# Fitting an antibody to a bacterial ferredoxin

An asparagine on a loop of the target sat at the heart of this interface, hydrogen-bonded to both chains of an antibody Fv. The target was the ferredoxin subunit of bacterial methanesulfonate monooxygenase. All the structures and binding changes described here were predicted by computation, and none was observed in an experiment.

Target sequence: MSWTYLCDAADVAPNSLKLVDANDIRVVVANYGSGFRAIPPICPHMEEPLDESGVIANCVLTCTKHLWAWNLISLELLGETEKPLKTYELKEEDGKLLAFIAEELTYDFEEEDDMDDDFFSKS

Starting design: VH: QVQLVQSGAEVKKPGASVKVSCKAFGYTSLYQITHWVRQAPGQGLEWVGWIIPLDGKTNYAQKFQGRVTMTRDTSISTAYMELSRLRSDDTAVYYCARQREYTPSLEIWGQGTMVTVSS VL: DIQMTQSPSSVSASVGDRVTIACRASESVLFFLNWYQQRPGKAPQLLIYAASKLQSGVPSRFSGSGSGTDFTLTINSLQPEDFATYYCQQSLSSPDTFGGGTKLEIK

Antibody residues carry the label VH or VL, and residues without one belong to the target. Numbering runs sequentially along each chain and follows no antibody scheme.

That asparagine was N58. In the starting design, it formed hydrogen bonds with VH W50 and VL D96 and, through its backbone, with VH Q99. On one side, VL phenylalanines lay against the target's strands; on the other, VH residues gathered around C59 and I73. Each candidate was made from the current lead, which at first was the starting design.

## The VL side of the interface

The first candidate, VL F31R, reduced predicted binding. The phenylalanine, in CDR-L1, had rested against T62, T64 and L67, while the arginine version could not be placed reliably on the target. Leucine and the methyl groups of threonine offer a good seat for a flat, nonpolar ring, and probably a poorer one for a flexible, charged side chain.

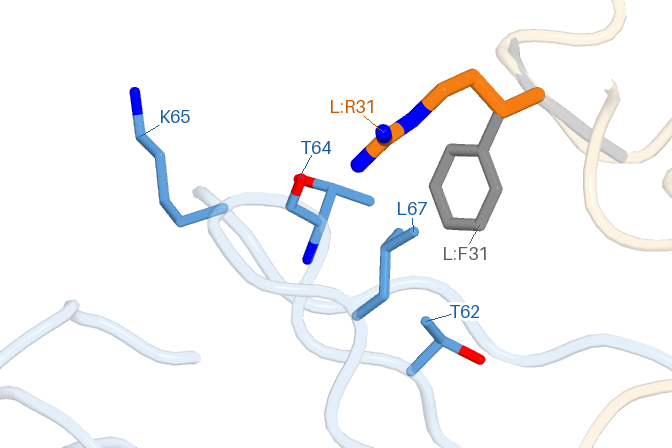
VL F31R is overlaid on the earlier design's pose near T62, T64, K65 and L67, with the old side chain in gray, the new one in orange and target residues in blue. In every panel, a dashed line is a polar contact in that particular model; only those that persist from model to model count as bonds in the text.

VL D96N, in CDR-L3, was predicted to be harmful. The aspartate had hydrogen-bonded to N58, and no dependable complex emerged with asparagine in its place. The two side chains are nearly the same size, which suggested that the negative charge, or the carboxylate's strength as a hydrogen-bond acceptor, mattered here.

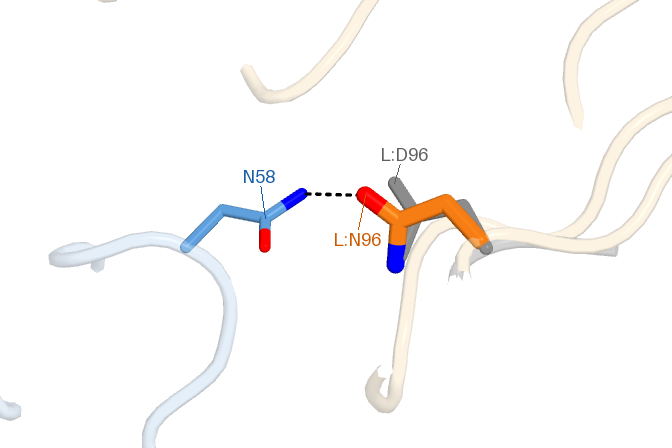
VL D96N is shown beside the target's N58.

Together, VL F31I and VL F32N were expected to hurt. These neighbouring rings had covered a patch made of V55, A57, T62, T64 and L67, and without them the binding geometry was uncertain. A smaller isoleucine and a polar asparagine would plausibly cover that patch less well, though the blame could not be divided between them.

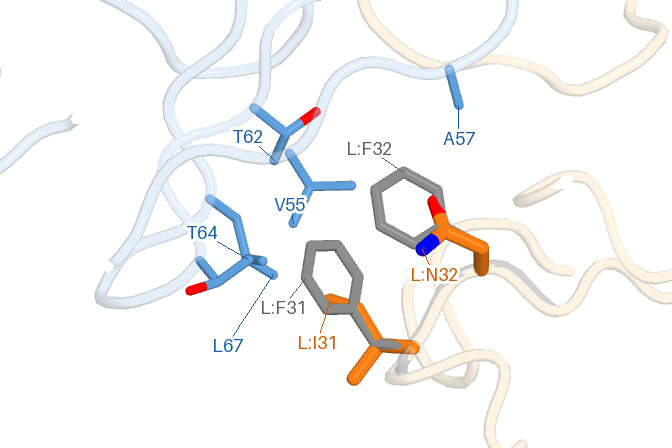
VL F31I and VL F32N are overlaid on the earlier design's pose near V55, A57, T62, T64 and L67.

## CDR-H3 and CDR-H2 around N58

Predicted binding was reduced by VH P104F. This CDR-H3 proline had nestled against A57 and N58, but the phenylalanine's contacts could not be established. Proline is compact and restricts the backbone, so the substitution may have both crowded the site and loosened the loop.

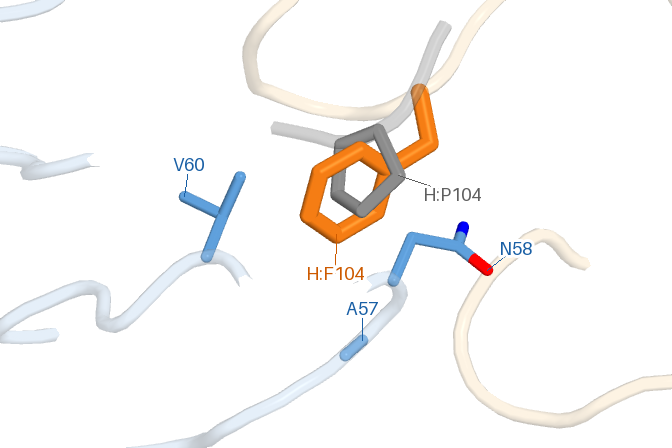
VH P104F is shown with A57, N58 and V60.

VH D55I, in CDR-H2, was expected to hurt binding. The aspartate had only grazed S34, and the candidate gave no trustworthy structure to compare. So faint a contact did not explain the result.

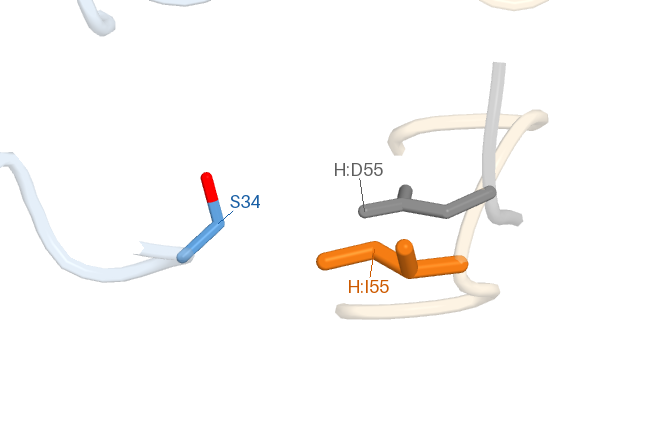
VH D55I is shown next to S34.

A candidate combining VH P104H with VL D96A had reduced predicted binding. It replaced both the proline against A57 and N58 and the aspartate bonded to N58, and its position on the target was left in doubt. Alanine's side chain cannot form a hydrogen bond, and histidine is bulkier than proline, so either substitution could have been responsible.

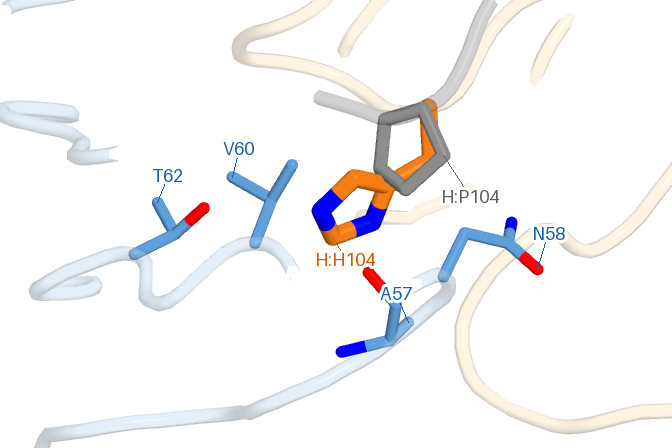
VH P104H is shown among A57, N58, V60 and T62.

VH P104Y was predicted to be harmful. The proline's fit against A57 and N58 gave way to a complex too uncertain to interpret. Phenylalanine, tyrosine and histidine, the last only in a pair, had now all fared poorly here, suggesting that the position had little room for an aromatic ring or depended on proline's shape.

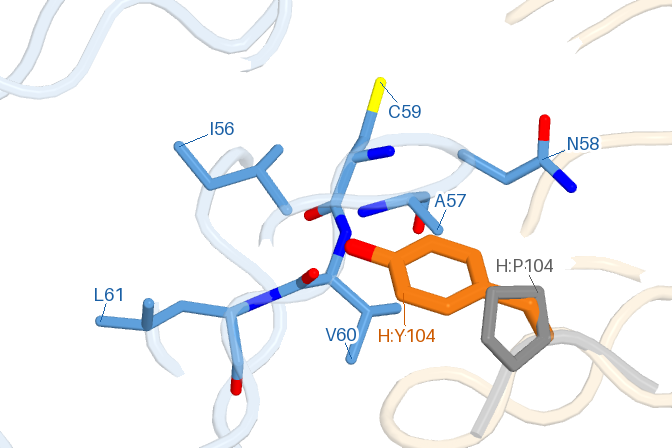
VH P104Y is overlaid on the earlier design's pose beside the target segment from I56 to L61.

Pairing VH I52R with VH L54Q in CDR-H2 reduced predicted binding. The isoleucine had pressed against I73 and the leucine had just brushed it; where their replacements would sit remained unclear. Both substitutions exchanged hydrocarbon for charged or polar groups, which would likely suit the nonpolar I73 less well.

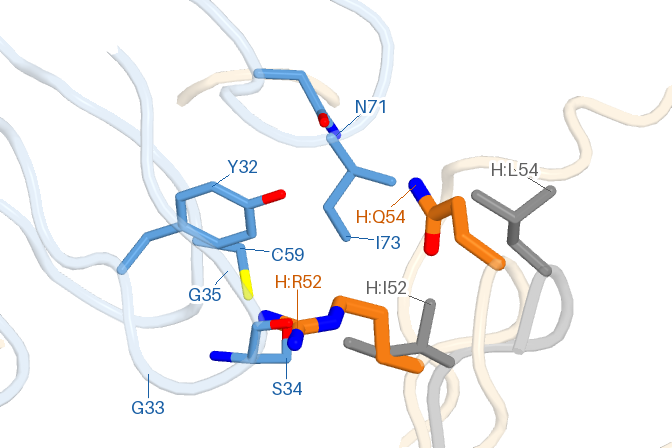
VH I52R and VH L54Q are overlaid on the earlier design's pose near S34, C59, N71 and I73.

The CDR-H2 substitution VH W50Y was expected to hurt. Tryptophan had both hydrogen-bonded to N58 and leaned on C59, whereas the tyrosine version had no convincing bound arrangement. Tyrosine can also pack and donate a hydrogen bond, but its smaller ring and differently placed donor may not have managed both at once. The starting design remained the current lead.

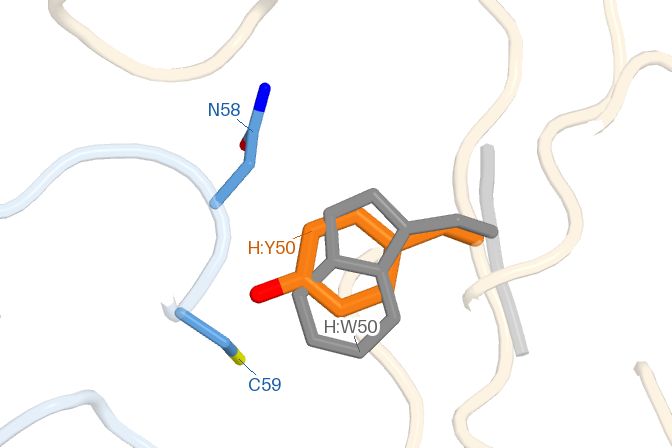
VH W50Y is shown with N58 and C59.

## The edges of the contact surface

VH T34I, in CDR-H1, improved predicted binding. Neither the threonine nor the isoleucine made lasting contact with the target, so the contacts offered no explanation. Isoleucine keeps threonine's branched shape while being larger and nonpolar, and it may have supported the loop from within the antibody. This candidate became the current lead.

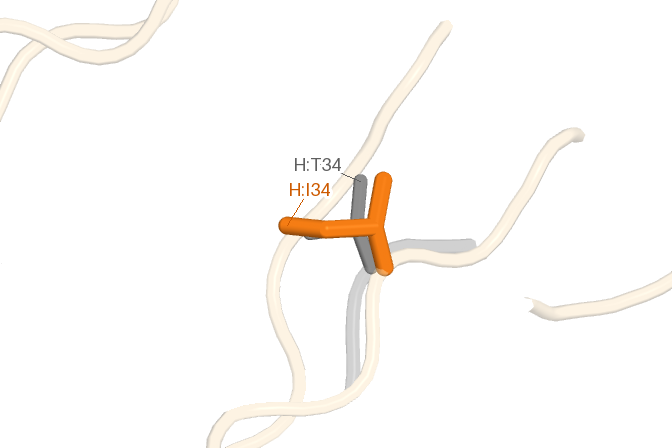
VH T34I is shown with no target residue close enough to draw.

Together, VL L30I and VL S94T were predicted to be helpful. In CDR-L1, the leucine had only skimmed V55 and T64, while the isoleucine settled against V55. In CDR-L3, the serine had made no stable contact, and the threonine lightly touched N58. Across the interface, VH Y31 gained a backbone hydrogen bond to N71.

Isoleucine branches closer to the backbone than leucine does, which may have put its nonpolar bulk where V55 could meet it. Neither substitution was tried alone, however, so the credit belonged to the pair. Both joined VH T34I in the current lead.

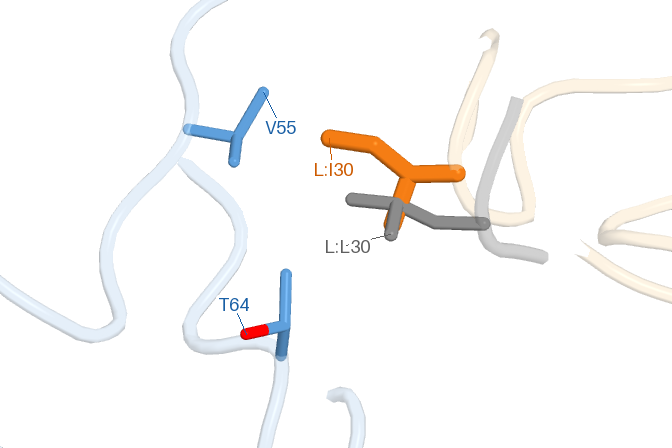
VL L30I is shown near V55 and T64.

With VH S105T, predicted binding was greatly improved. Neither serine nor threonine at this CDR-H3 position held a steady contact with the target, but contacts shifted elsewhere. VH I33 now met N58, VH L54 closed onto I73, and VH E101 formed a backbone hydrogen bond to N71. Meanwhile, VH Y102 lost its packing against A69, as did VH P104 against V60.

The effect therefore appeared to be indirect. Threonine's extra methyl group narrows the conformations available to a backbone, and it may have adjusted how the loop seated the antibody. The substitution was carried into the current lead.

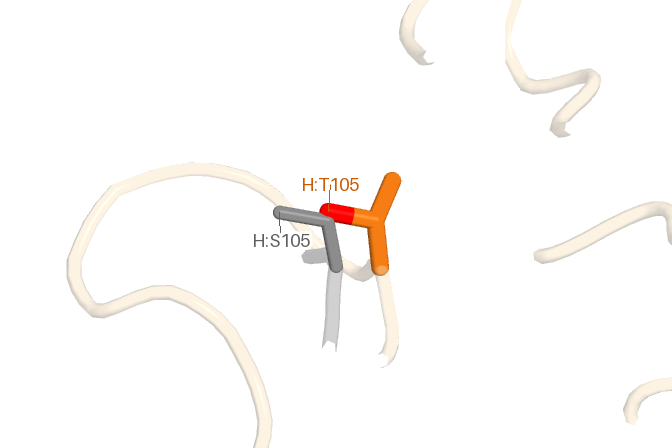
VH S105T is shown with no target residue within drawing range.

## The aromatic residues of VH

VH Y31H, in CDR-H1, was predicted to be very harmful. Histidine kept the tyrosine's backbone hydrogen bond to N71 and its contact with S74, but no longer lay against I73. Also lost were the contacts of VH I33 with N58 and VH L54 with I73, and the backbone bond from VH E101 to N71, although VL F32 picked up packing against T62. The larger, less polar tyrosine ring probably covered I73 better and helped hold the neighbouring VH loops in place. The current lead kept its tyrosine.

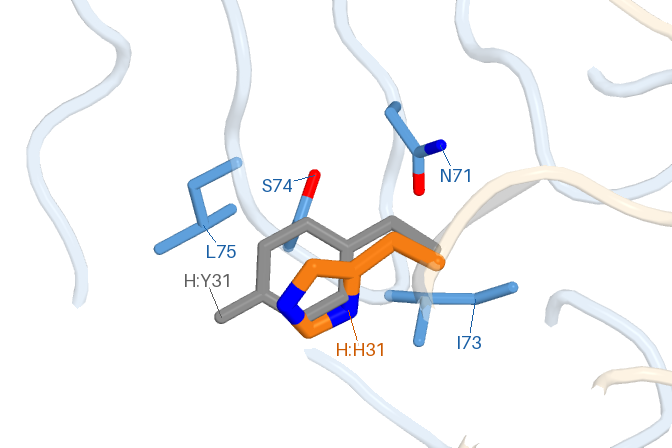
VH Y31H is shown with N71, I73, S74 and L75.

Combining VH W50L with VH Y102W sharply reduced predicted binding. In the current lead, VH W50 engaged N58 and C59, while VH Y102 in CDR-H3 lay against N71, L78, G79 and E80. The candidate could not be positioned with any certainty. Leucine cannot supply tryptophan's side-chain hydrogen bond, and the larger ring in CDR-H3 may have fitted poorly, but the two effects were not separated. Neither substitution was kept.

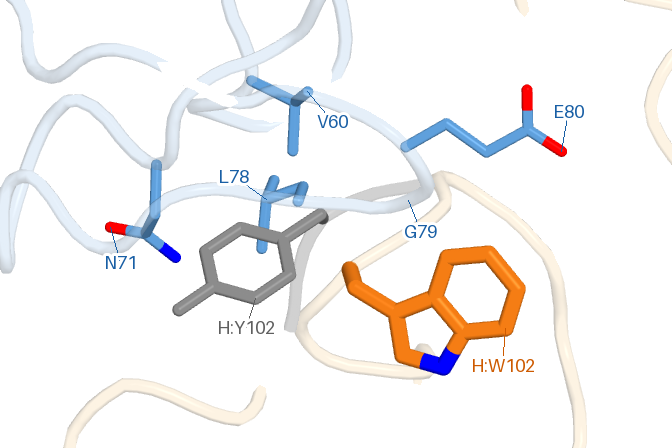
VH Y102W is shown among V60, N71, L78, G79 and E80.

## The whole interface

The best design overall carried VH T34I, VH S105T, VL L30I and VL S94T. Its predicted binding was greatly improved over the start, and its interface was modelled with confidence.

Final design: VH: QVQLVQSGAEVKKPGASVKVSCKAFGYTSLYQIIHWVRQAPGQGLEWVGWIIPLDGKTNYAQKFQGRVTMTRDTSISTAYMELSRLRSDDTAVYYCARQREYTPTLEIWGQGTMVTVSS VL: DIQMTQSPSSVSASVGDRVTIACRASESVIFFLNWYQQRPGKAPQLLIYAASKLQSGVPSRFSGSGSGTDFTLTINSLQPEDFATYYCQQSLSTPDTFGGGTKLEIK

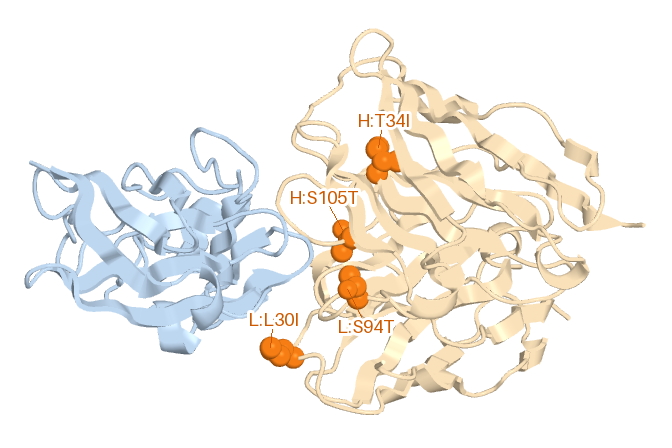
The whole final complex is shown with the target in pale blue, the antibody in pale orange and the side chains that differ from the start as orange spheres.

The predictions favored a binder that surrounded N58 with well-matched partners: tryptophan at VH 50 and aspartate at VL 96 for hydrogen bonding, with a compact proline at VH 104. They also favored nonpolar cover on both flanks, with VL I30, VL F31 and VL F32 over the strands, and VH Y31, VH I33, VH I52 and VH L54 around I73. VH Q99 and VH K57 bonded to the backbones of N58 and S34 respectively, and VH R100 formed a salt bridge with E80, though these positions were never varied.

The predictions argued against charged or polar replacements on the nonpolar flanks, aromatic rings at VH 104, isoleucine at VH 55, and even conservative swaps of VH W50 or VL D96. They favored keeping the main contacts intact and placing isoleucine or threonine, both branched near the backbone, at supporting positions beside them.